Researcher: The target is the DNA-binding transcriptional regulator YafY from Bacillales: MLRQLQRYLMENRPVEVIYLDRQGQTSKRRLRLHSVDKGYVKAYCYSRRAYRLFALDRILAIAPVSRHA

The starting binder is a nanobody: EVQVVESGGGLVQPGGSLRLSCAASGFPPGVEVPFMAWYRQAPGNQHERVAIISLLGATVYRDSVKGRFTISRDNAKNTGYLQMNSLKSEDTAVYYCATGGQNSNSERESDYYWGQGTQVTVSS

Predicted starting complex, target first:
């Protein structure tokens, strides 16, 4: 997970994550990763059109954005 | 092929304890099990998530089990655990372990890897 995230960050690739919020809801988020610092990922969230912080330990899955997506 | 196998179910009196295990195997070399979750289903009910643990240890519990159940994982063994204390009759159900797939970024539960379930019965 962490090595994949660091690789996508270095490649400046958009990714999709499955994120677990504190209420226990899972959601798919399309992100452009900006930085990783002290257990948080700063990323542009395409659906929110804003930079957001994501707790690293709440990312359940990460994959690069599929082509044509 | 990815396999998920539960164990540790049984019959116990109210107030008792059980520890469930979830063994995941068949992931490719170097691939980590991304998350593990415990679900349960009683006859006539929809299944419900009891607890989930991320690869890095974040946990969420269903409100009805908070303080009584503890989810944990041993990443070296690809094994998860559900410690169930202070069991009540309403905890009676088939308990299922579920894991995420490495090539799946789906939030759909149908895309998870599921075990066959282990029965937990809490009865006097």
């Amino acid at each position: 997970m962490l090595r994949q995230l660091q690789r996508y960050l270095m490649e400046n690739r958009p990714v999709e994550v499955i994120y677990l919020d504190r209420q226990g809801q899972t959601s798919k988020r399309r992100l452009r990763l900006h930085s990783v610092d002290k257990g948080y990922v700063k990323a542009y969230c395409y659906s929110r059109r804003a930079y957001r912080l994501f707790a690293l330990d709440r990312i359940l899955a990460i994959a690069p954005v599929s082509r044509h997506a | 092929e990815v396999q998920v196998v539960e164990s540790g179910g049984g019959l116990v009196q109210p107030g008792g304890s059980l520890r469930l295990s979830c063994a995941a195997s068949g992931f490719p070399p170097g691939v980590e099990v991304p998350f593990m979750a415990w679900y349960r289903q009683a006859p006539g009910n929809q299944h419900e998530r009891v607890a989930i643990i991320s690869l890095l240890g974040a946990t969420v519990y269903r409100d009805s089990v908070k303080g009584r159940f503890t989810i944990s994982r041993d990443n070296a063994k690809n094994t998860g655990y559900l410690q169930m204390n202070s069991l009540k009759s309403e905890d009676t159900a088939v308990y299922y372990c579920a894991t995420g797939g490495q090539n799946s970024n789906s939030e759909r539960e149908s895309d998870y890897y599921w075990g066959q379930g282990t029965q937990v019965t809490v009865s006097s």

How does it sit?

Modeller: All structures and outcomes here are computed, with no affinities measured. Numbering is sequential along each chain, rather than by an antibody scheme.

In the binder's CDR1 loop, Glu32 hydrogen-bonds to the backbone of target Met1, and Phe35 rests on target Leu60. In CDR2, Ser54 bonds to the backbone of target Asp57, which binder Leu56 and Ala58 also touch, while Ile52 and Val60 cover target Leu20. Framework Arg49 bonds to the backbone of target Gly24. In CDR3, Gln102, Asn105 and Glu107 hydrogen-bond to target Gln4, Glu16 and the Lys28 backbone, respectively.

Researcher: Any binding penalty from the binder mutation Asn105Ile?

Modeller: None; it's a predicted bonus. Asparagine bonds to target Glu16 and touches Ala63. Isoleucine gives up that bond but lies against target Glu16, Ile18, Lys28, Ala61, Ile62 and Ala63, suggesting that this strand surface rewards nonpolar coverage. This becomes the best design so far, and each step builds on whichever design holds that place.

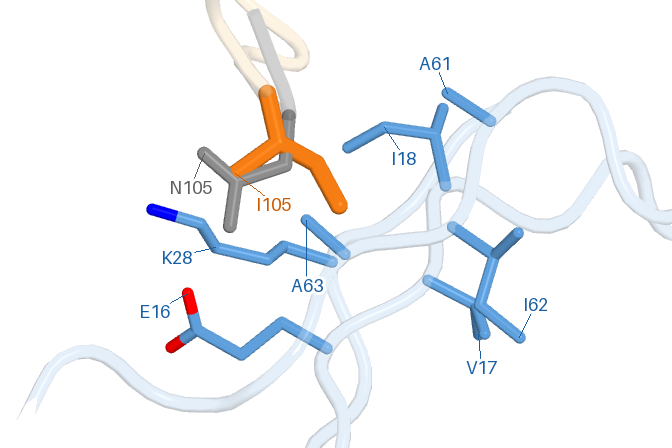
Asn105Ile, with the old side chain gray, the new one orange, and target residues including Glu16, Ile18 and Ala63 blue. Here and below, any dashes link polar atoms that lie close in one sampled model; a bond that most other predictions lack is treated as absent in the text.

Researcher: Will the target be bound less tightly after Pro34Gln?

Modeller: Yes, less tightly, by prediction. This CDR1 proline only grazes target Leu60, whereas glutamine reaches target Ala61 and bonds to the Ile62 backbone. The added contacts don't explain the loss. Proline stays.

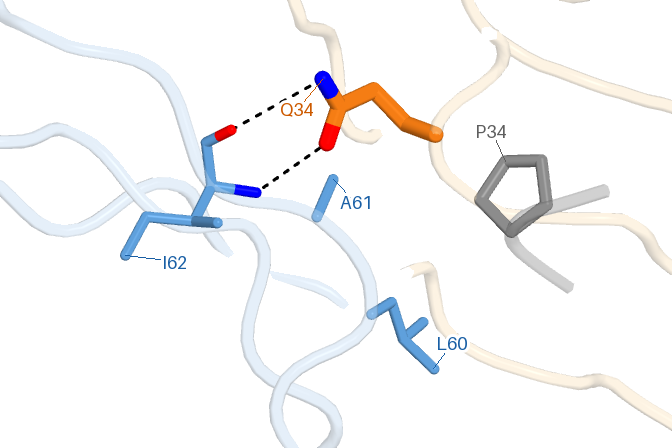
Pro34Gln beside target Leu60, Ala61 and Ile62.

Researcher: Does Glu107Leu damage the interface?

Modeller: No, it likely benefits binding. Glutamate leans on target Ser27, while leucine spreads across target Ile18, Thr26, Ser27 and Lys28. It probably extends the nonpolar cover beside binder Ile105 and avoids partly burying a charge. Leucine is carried forward.

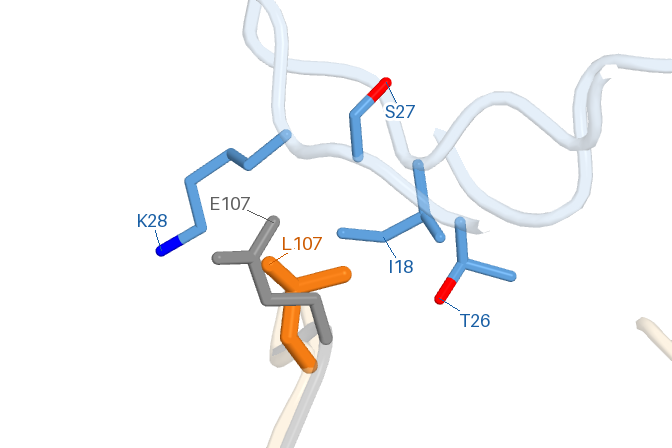
Glu107Leu with target Ile18, Thr26, Ser27 and Lys28.

Researcher: Can you tell me whether Ala58Ser improves or worsens binding?

Modeller: It worsens predicted binding. Both side chains touch target Asp57 and Arg58, and serine adds a hydrogen bond to that aspartate. The bond may not repay the cost of stripping water from the two polar groups. Alanine remains.

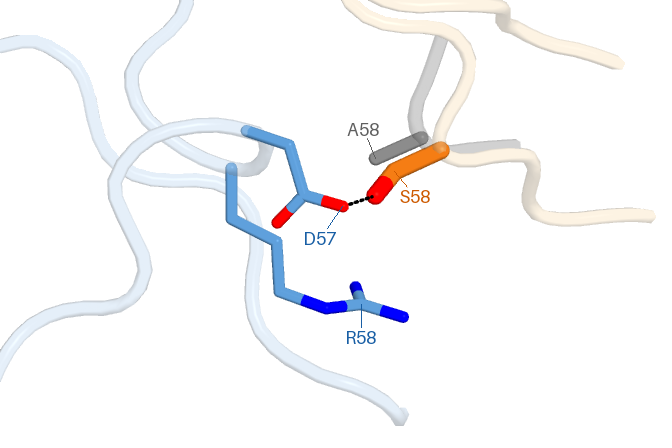
Ala58Ser next to target Asp57 and Arg58.

Researcher: What would you expect Ser54Arg to do to binding strength?

Modeller: Probably weaken it greatly. Serine bonds to the backbone of target Asp57, but with arginine the binder cannot be placed reliably. I infer that a long, charged side chain has no room so near the target's main chain. Serine stays.

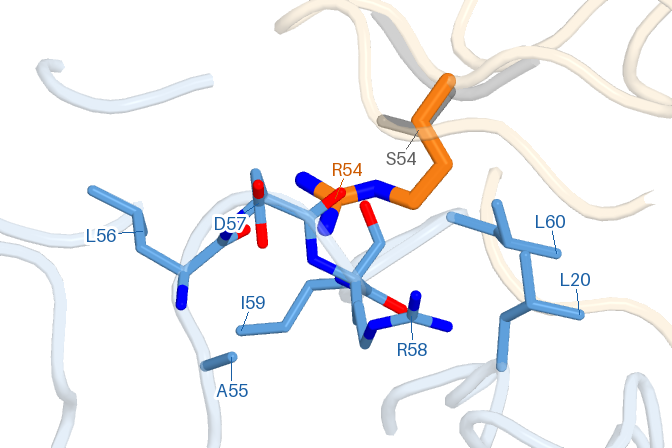
Ser54Arg laid onto the earlier design's pose, near target Leu20, Asp57, Arg58 and Leu60.

Researcher: Can I order Ser106Pro without worrying about losing binding?

Modeller: No, predicted binding drops sharply. Serine only brushes target Ile18, yet the proline variant has no dependable docking arrangement. Proline restricts the backbone and removes its amide hydrogen, which could distort CDR3 between binder Ile105 and Leu107. Serine is retained.

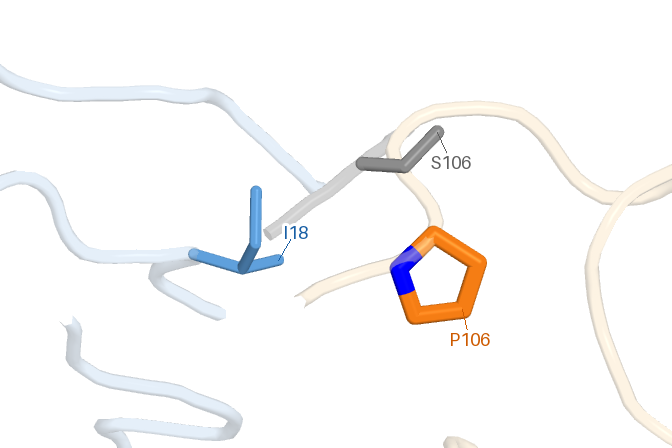
Ser106Pro overlaid on the earlier design's pose, beside target Ile18.

Researcher: Any binding penalty from Phe35Trp?

Modeller: None; the prediction is a gain. Both rings rest on target Leu60, and the larger indole may cover it more fully, although it finds no new partner. Binder Leu107 loses contact with target Lys28, but tryptophan still joins the best design so far.

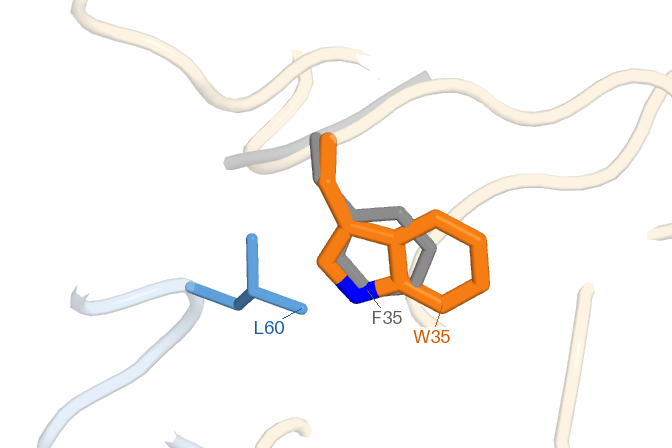
Phe35Trp against target Leu60.

Researcher: Will the target be held less tightly after Trp35Leu?

Modeller: Yes, far less tightly in the model. Where tryptophan lies on target Leu60, leucine leaves the whole binding geometry uncertain. Being hydrophobic seems insufficient here; a broad, flat ring may be needed. Tryptophan stays.

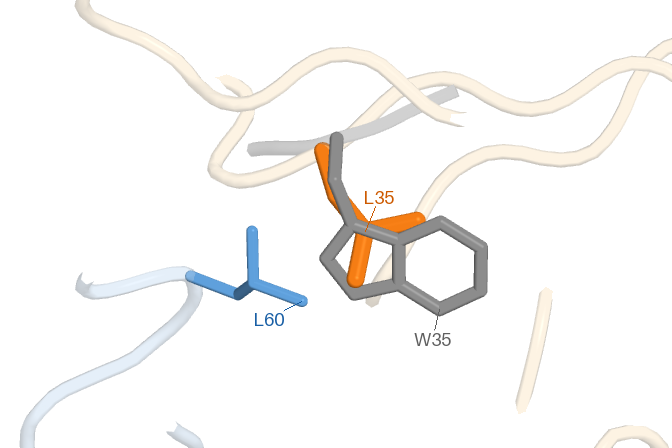
Trp35Leu with target Leu60.

Researcher: Would Ser54Thr damage the interface?

Modeller: No, binding likely holds. Threonine preserves the bond to the target Asp57 backbone and adds packing against target Asp57 and Leu60, and binder Ile52 also reaches that leucine. Keeping a small hydroxyl-bearing residue appears to matter more than these extras. Without a clear gain, serine remains.

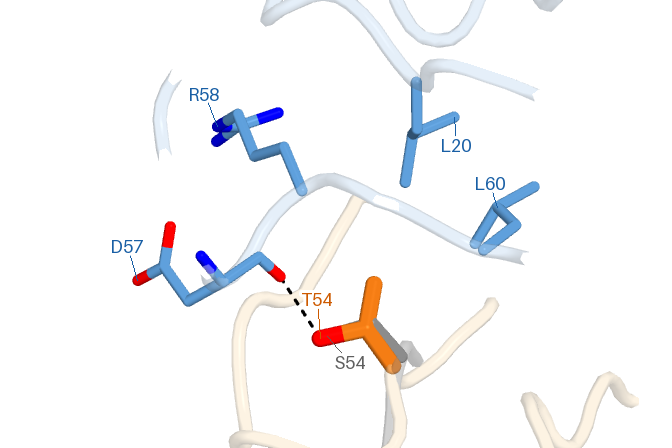
Ser54Thr among target Leu20, Asp57, Arg58 and Leu60.

Researcher: Does Ile105Trp improve or worsen binding?

Modeller: It's predicted to worsen it. Both residues hydrogen-bond through their backbone to target Lys28. Tryptophan picks up target Val17 and Ala61 but stops packing against Ile18 and Lys28, so its bulk may fit this patch less snugly. Isoleucine is kept.

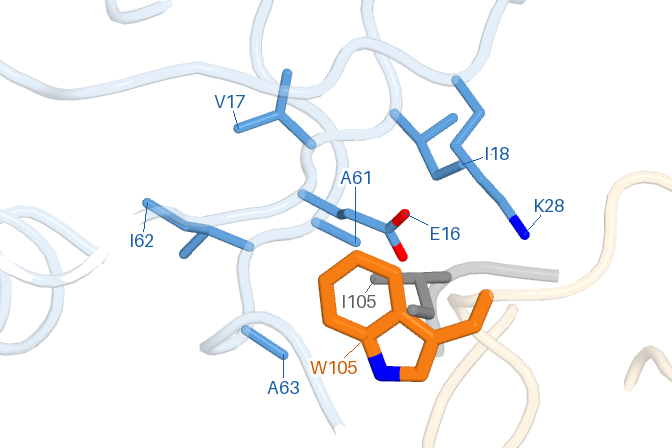
Ile105Trp with target residues including Val17, Ile18, Lys28 and Ala61.

Researcher: What should Ile105Glu do to binding, if anything?

Modeller: Probably weaken it. Glutamate keeps the backbone bond to target Lys28 and the Ala63 contact, and forms a salt bridge with target Arg67. However, packing against target Glu16, Ile18, Lys28 and Ile62 disappears. The charge pair apparently cannot replace that coverage, so isoleucine stays.

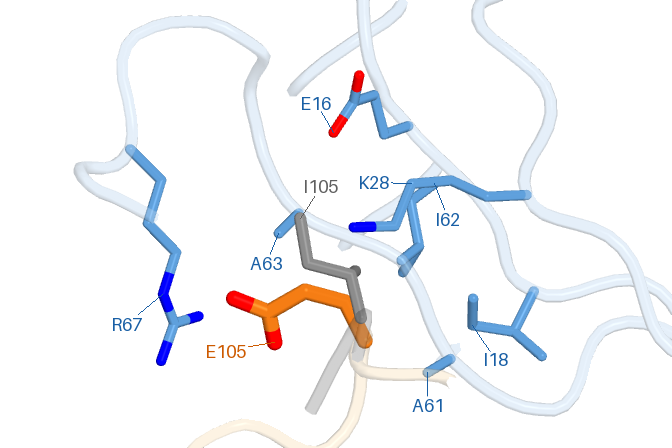
Ile105Glu with target residues including Ile18, Lys28, Ala63 and Arg67.

Researcher: Can I order Pro34Gly without risking binding?

Modeller: Yes, binding is expected to improve. Proline's faint touch on target Leu60 goes, and glycine has no lasting contact of its own. Elsewhere, binder Gln102 gains packing on target Met1 and a backbone-to-backbone bond with target Ile62, while binder Ile105 loses its backbone bond to target Lys28. Glycine's flexibility may let the loops settle differently. It is carried forward.

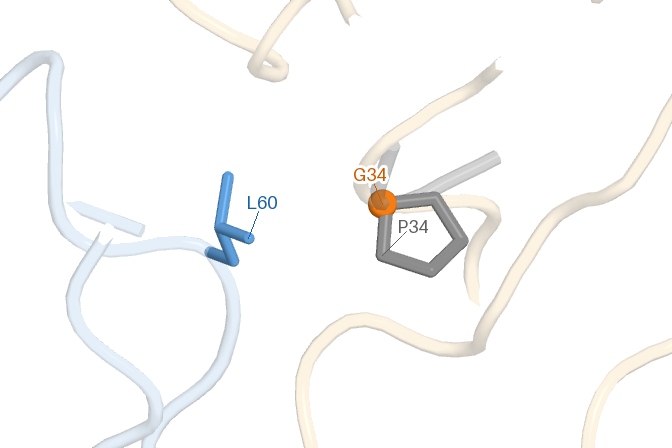
Pro34Gly near target Leu60.

Researcher: Any penalty from Gln102Met?

Modeller: None predicted, and no bonus either. Methionine retains the target Met1 contact and Ile62 backbone bond, adding target Leu60 and Ala61. Binder Glu32 and Leu56 also gain contacts with target Met1. Perhaps the main-chain bond, available to either residue, matters most. Glutamine stays.

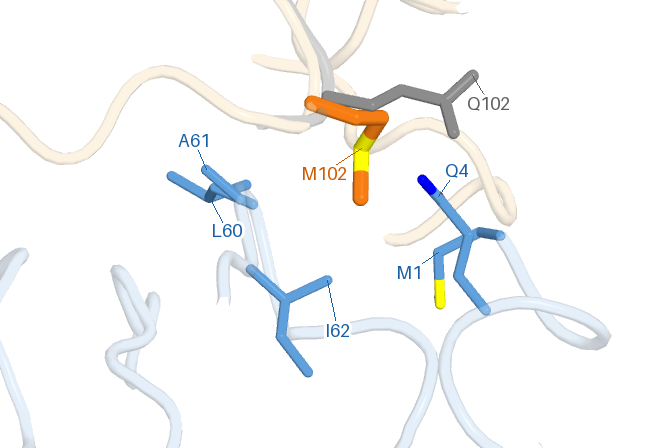
Gln102Met with target Met1, Gln4, Leu60, Ala61 and Ile62.

Researcher: Will the target be bound less tightly after Ser54Leu?

Modeller: Yes, much less tightly, as modelled. Leucine touches target Leu20, Asp57 and Arg58 but cannot make serine's hydrogen bond, and the binder shifts. Binder Trp35 and Ile52 gain interactions with target Leu60, while binder Leu56, Ala58 and Val60 lose target Leu56, Asp57 and Leu20, respectively. As with arginine, a larger side chain lacking the hydroxyl seems to unseat CDR2. Serine is retained.

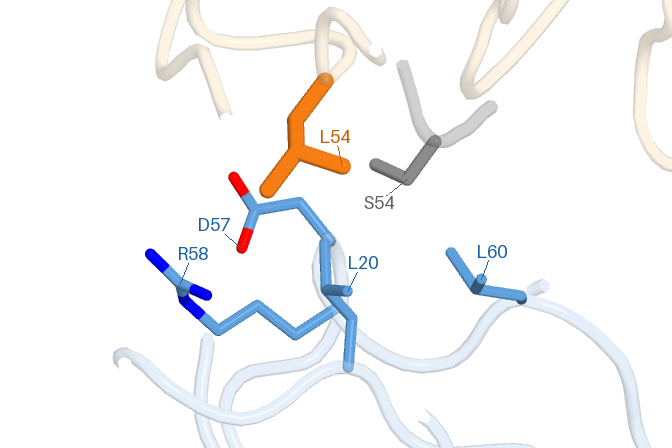
Ser54Leu beside target Leu20, Asp57, Arg58 and Leu60.

Researcher: Can you tell me whether Trp35Tyr damages the interface?

Modeller: Yes, binding likely suffers. Tyrosine still meets target Leu60, so the partner is unchanged. Taken with phenylalanine and leucine, this suggests that the breadth of tryptophan's double ring matters. The best design so far keeps it.

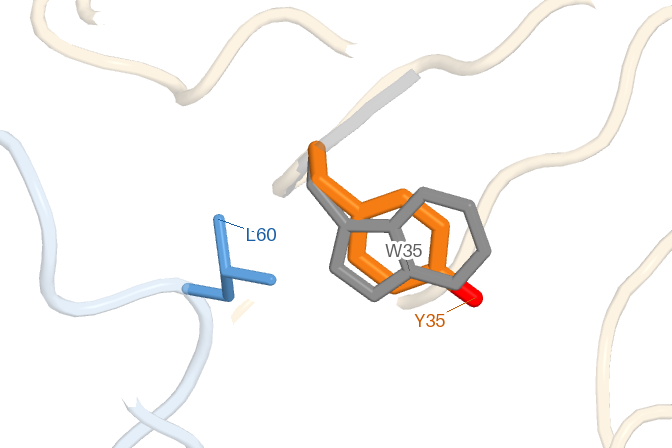
Trp35Tyr against target Leu60.

Researcher: Does the binder's Leu56Tyr improve or worsen binding?

Modeller: Neither; it looks neutral in the prediction. Tyrosine keeps leucine's contacts with target Leu56 and Asp57, reaches target Met1 and bonds to the target Leu2 backbone. Contacts with a possibly mobile chain end may be worth little. Leucine remains.

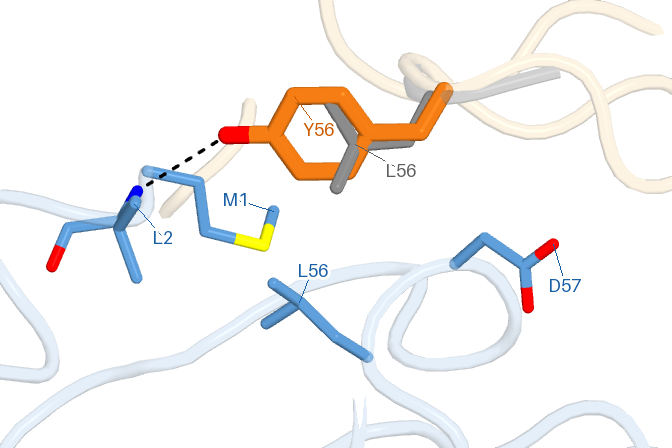
Binder Leu56Tyr with target Met1, Leu2, Leu56 and Asp57.

Researcher: What would you expect Leu107Val to do to binding?

Modeller: Probably nothing. Both side chains cover target Ile18, Thr26 and Ser27, so the shorter nonpolar residue apparently reaches far enough. This step leaves leucine in place.

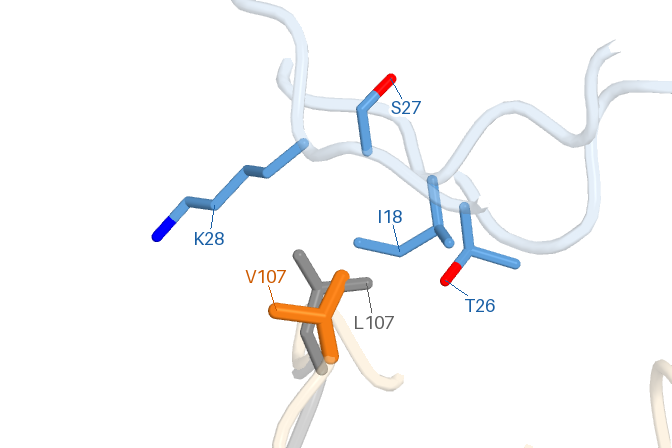
Leu107Val alongside target Ile18, Thr26, Ser27 and Lys28.

Researcher: Can I order Ile105Asp without worrying about binding?

Modeller: No, binding likely drops. Aspartate makes a salt bridge and a backbone bond with target Lys28, but of isoleucine's broad footprint only target Lys28 and Ala63 remain. It also brings a negative charge near target Glu16. Lost coverage and repulsion plausibly both contribute. Isoleucine stays.

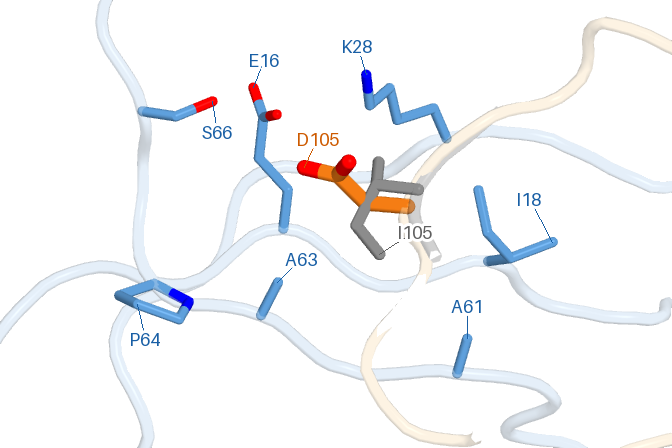
Ile105Asp with target residues including Glu16, Ile18, Lys28 and Ala63.

Researcher: Any binding penalty from Ser106Thr?

Modeller: None is predicted, nor any bonus. Threonine skims target Ile18 just as serine does. Unlike proline, it keeps the backbone amide hydrogen and presumably the loop's shape. Serine remains.

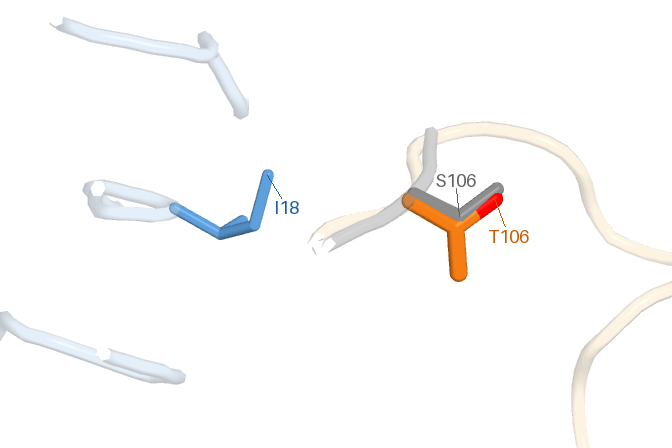
Ser106Thr near target Ile18.

Researcher: Which design comes out best overall?

Modeller: The one carrying Pro34Gly, Phe35Trp, Asn105Ile and Glu107Leu. Its predicted binding is far better than the start's, and its interface is modelled with confidence: EVQVVESGGGLVQPGGSLRLSCAASGFPPGVEVGWMAWYRQAPGNQHERVAIISLLGATVYRDSVKGRFTISRDNAKNTGYLQMNSLKSEDTAVYYCATGGQNSISLRESDYYWGQGTQVTVSS

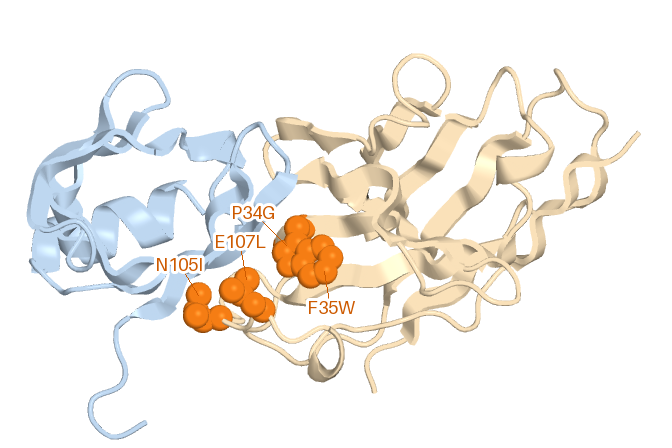
The whole final complex, with the target pale blue, the binder pale orange and side chains that differ from the start as orange spheres.

Researcher: What does this target want from a binder?

Modeller: The predictions favor nonpolar cover over its strands. That means tryptophan at binder position 35 against target Leu60, isoleucine at 105 across the patch around target Ile18 and Ala63, and leucine or valine at 107. They also favor serine or threonine at binder position 54, bonding to the target Asp57 backbone, with alanine over serine at 58 and glycine at 34. There is some latitude for tyrosine at 56, methionine at 102 and threonine at 106.

In the binder, they argue most strongly against bulky residues at 54, leucine at 35 and proline at 106. They also disfavor single rings at 35, glutamine at 34, and acidic or oversized residues at 105, where even a new salt bridge is predicted to be a poor trade for well-fitted nonpolar contact.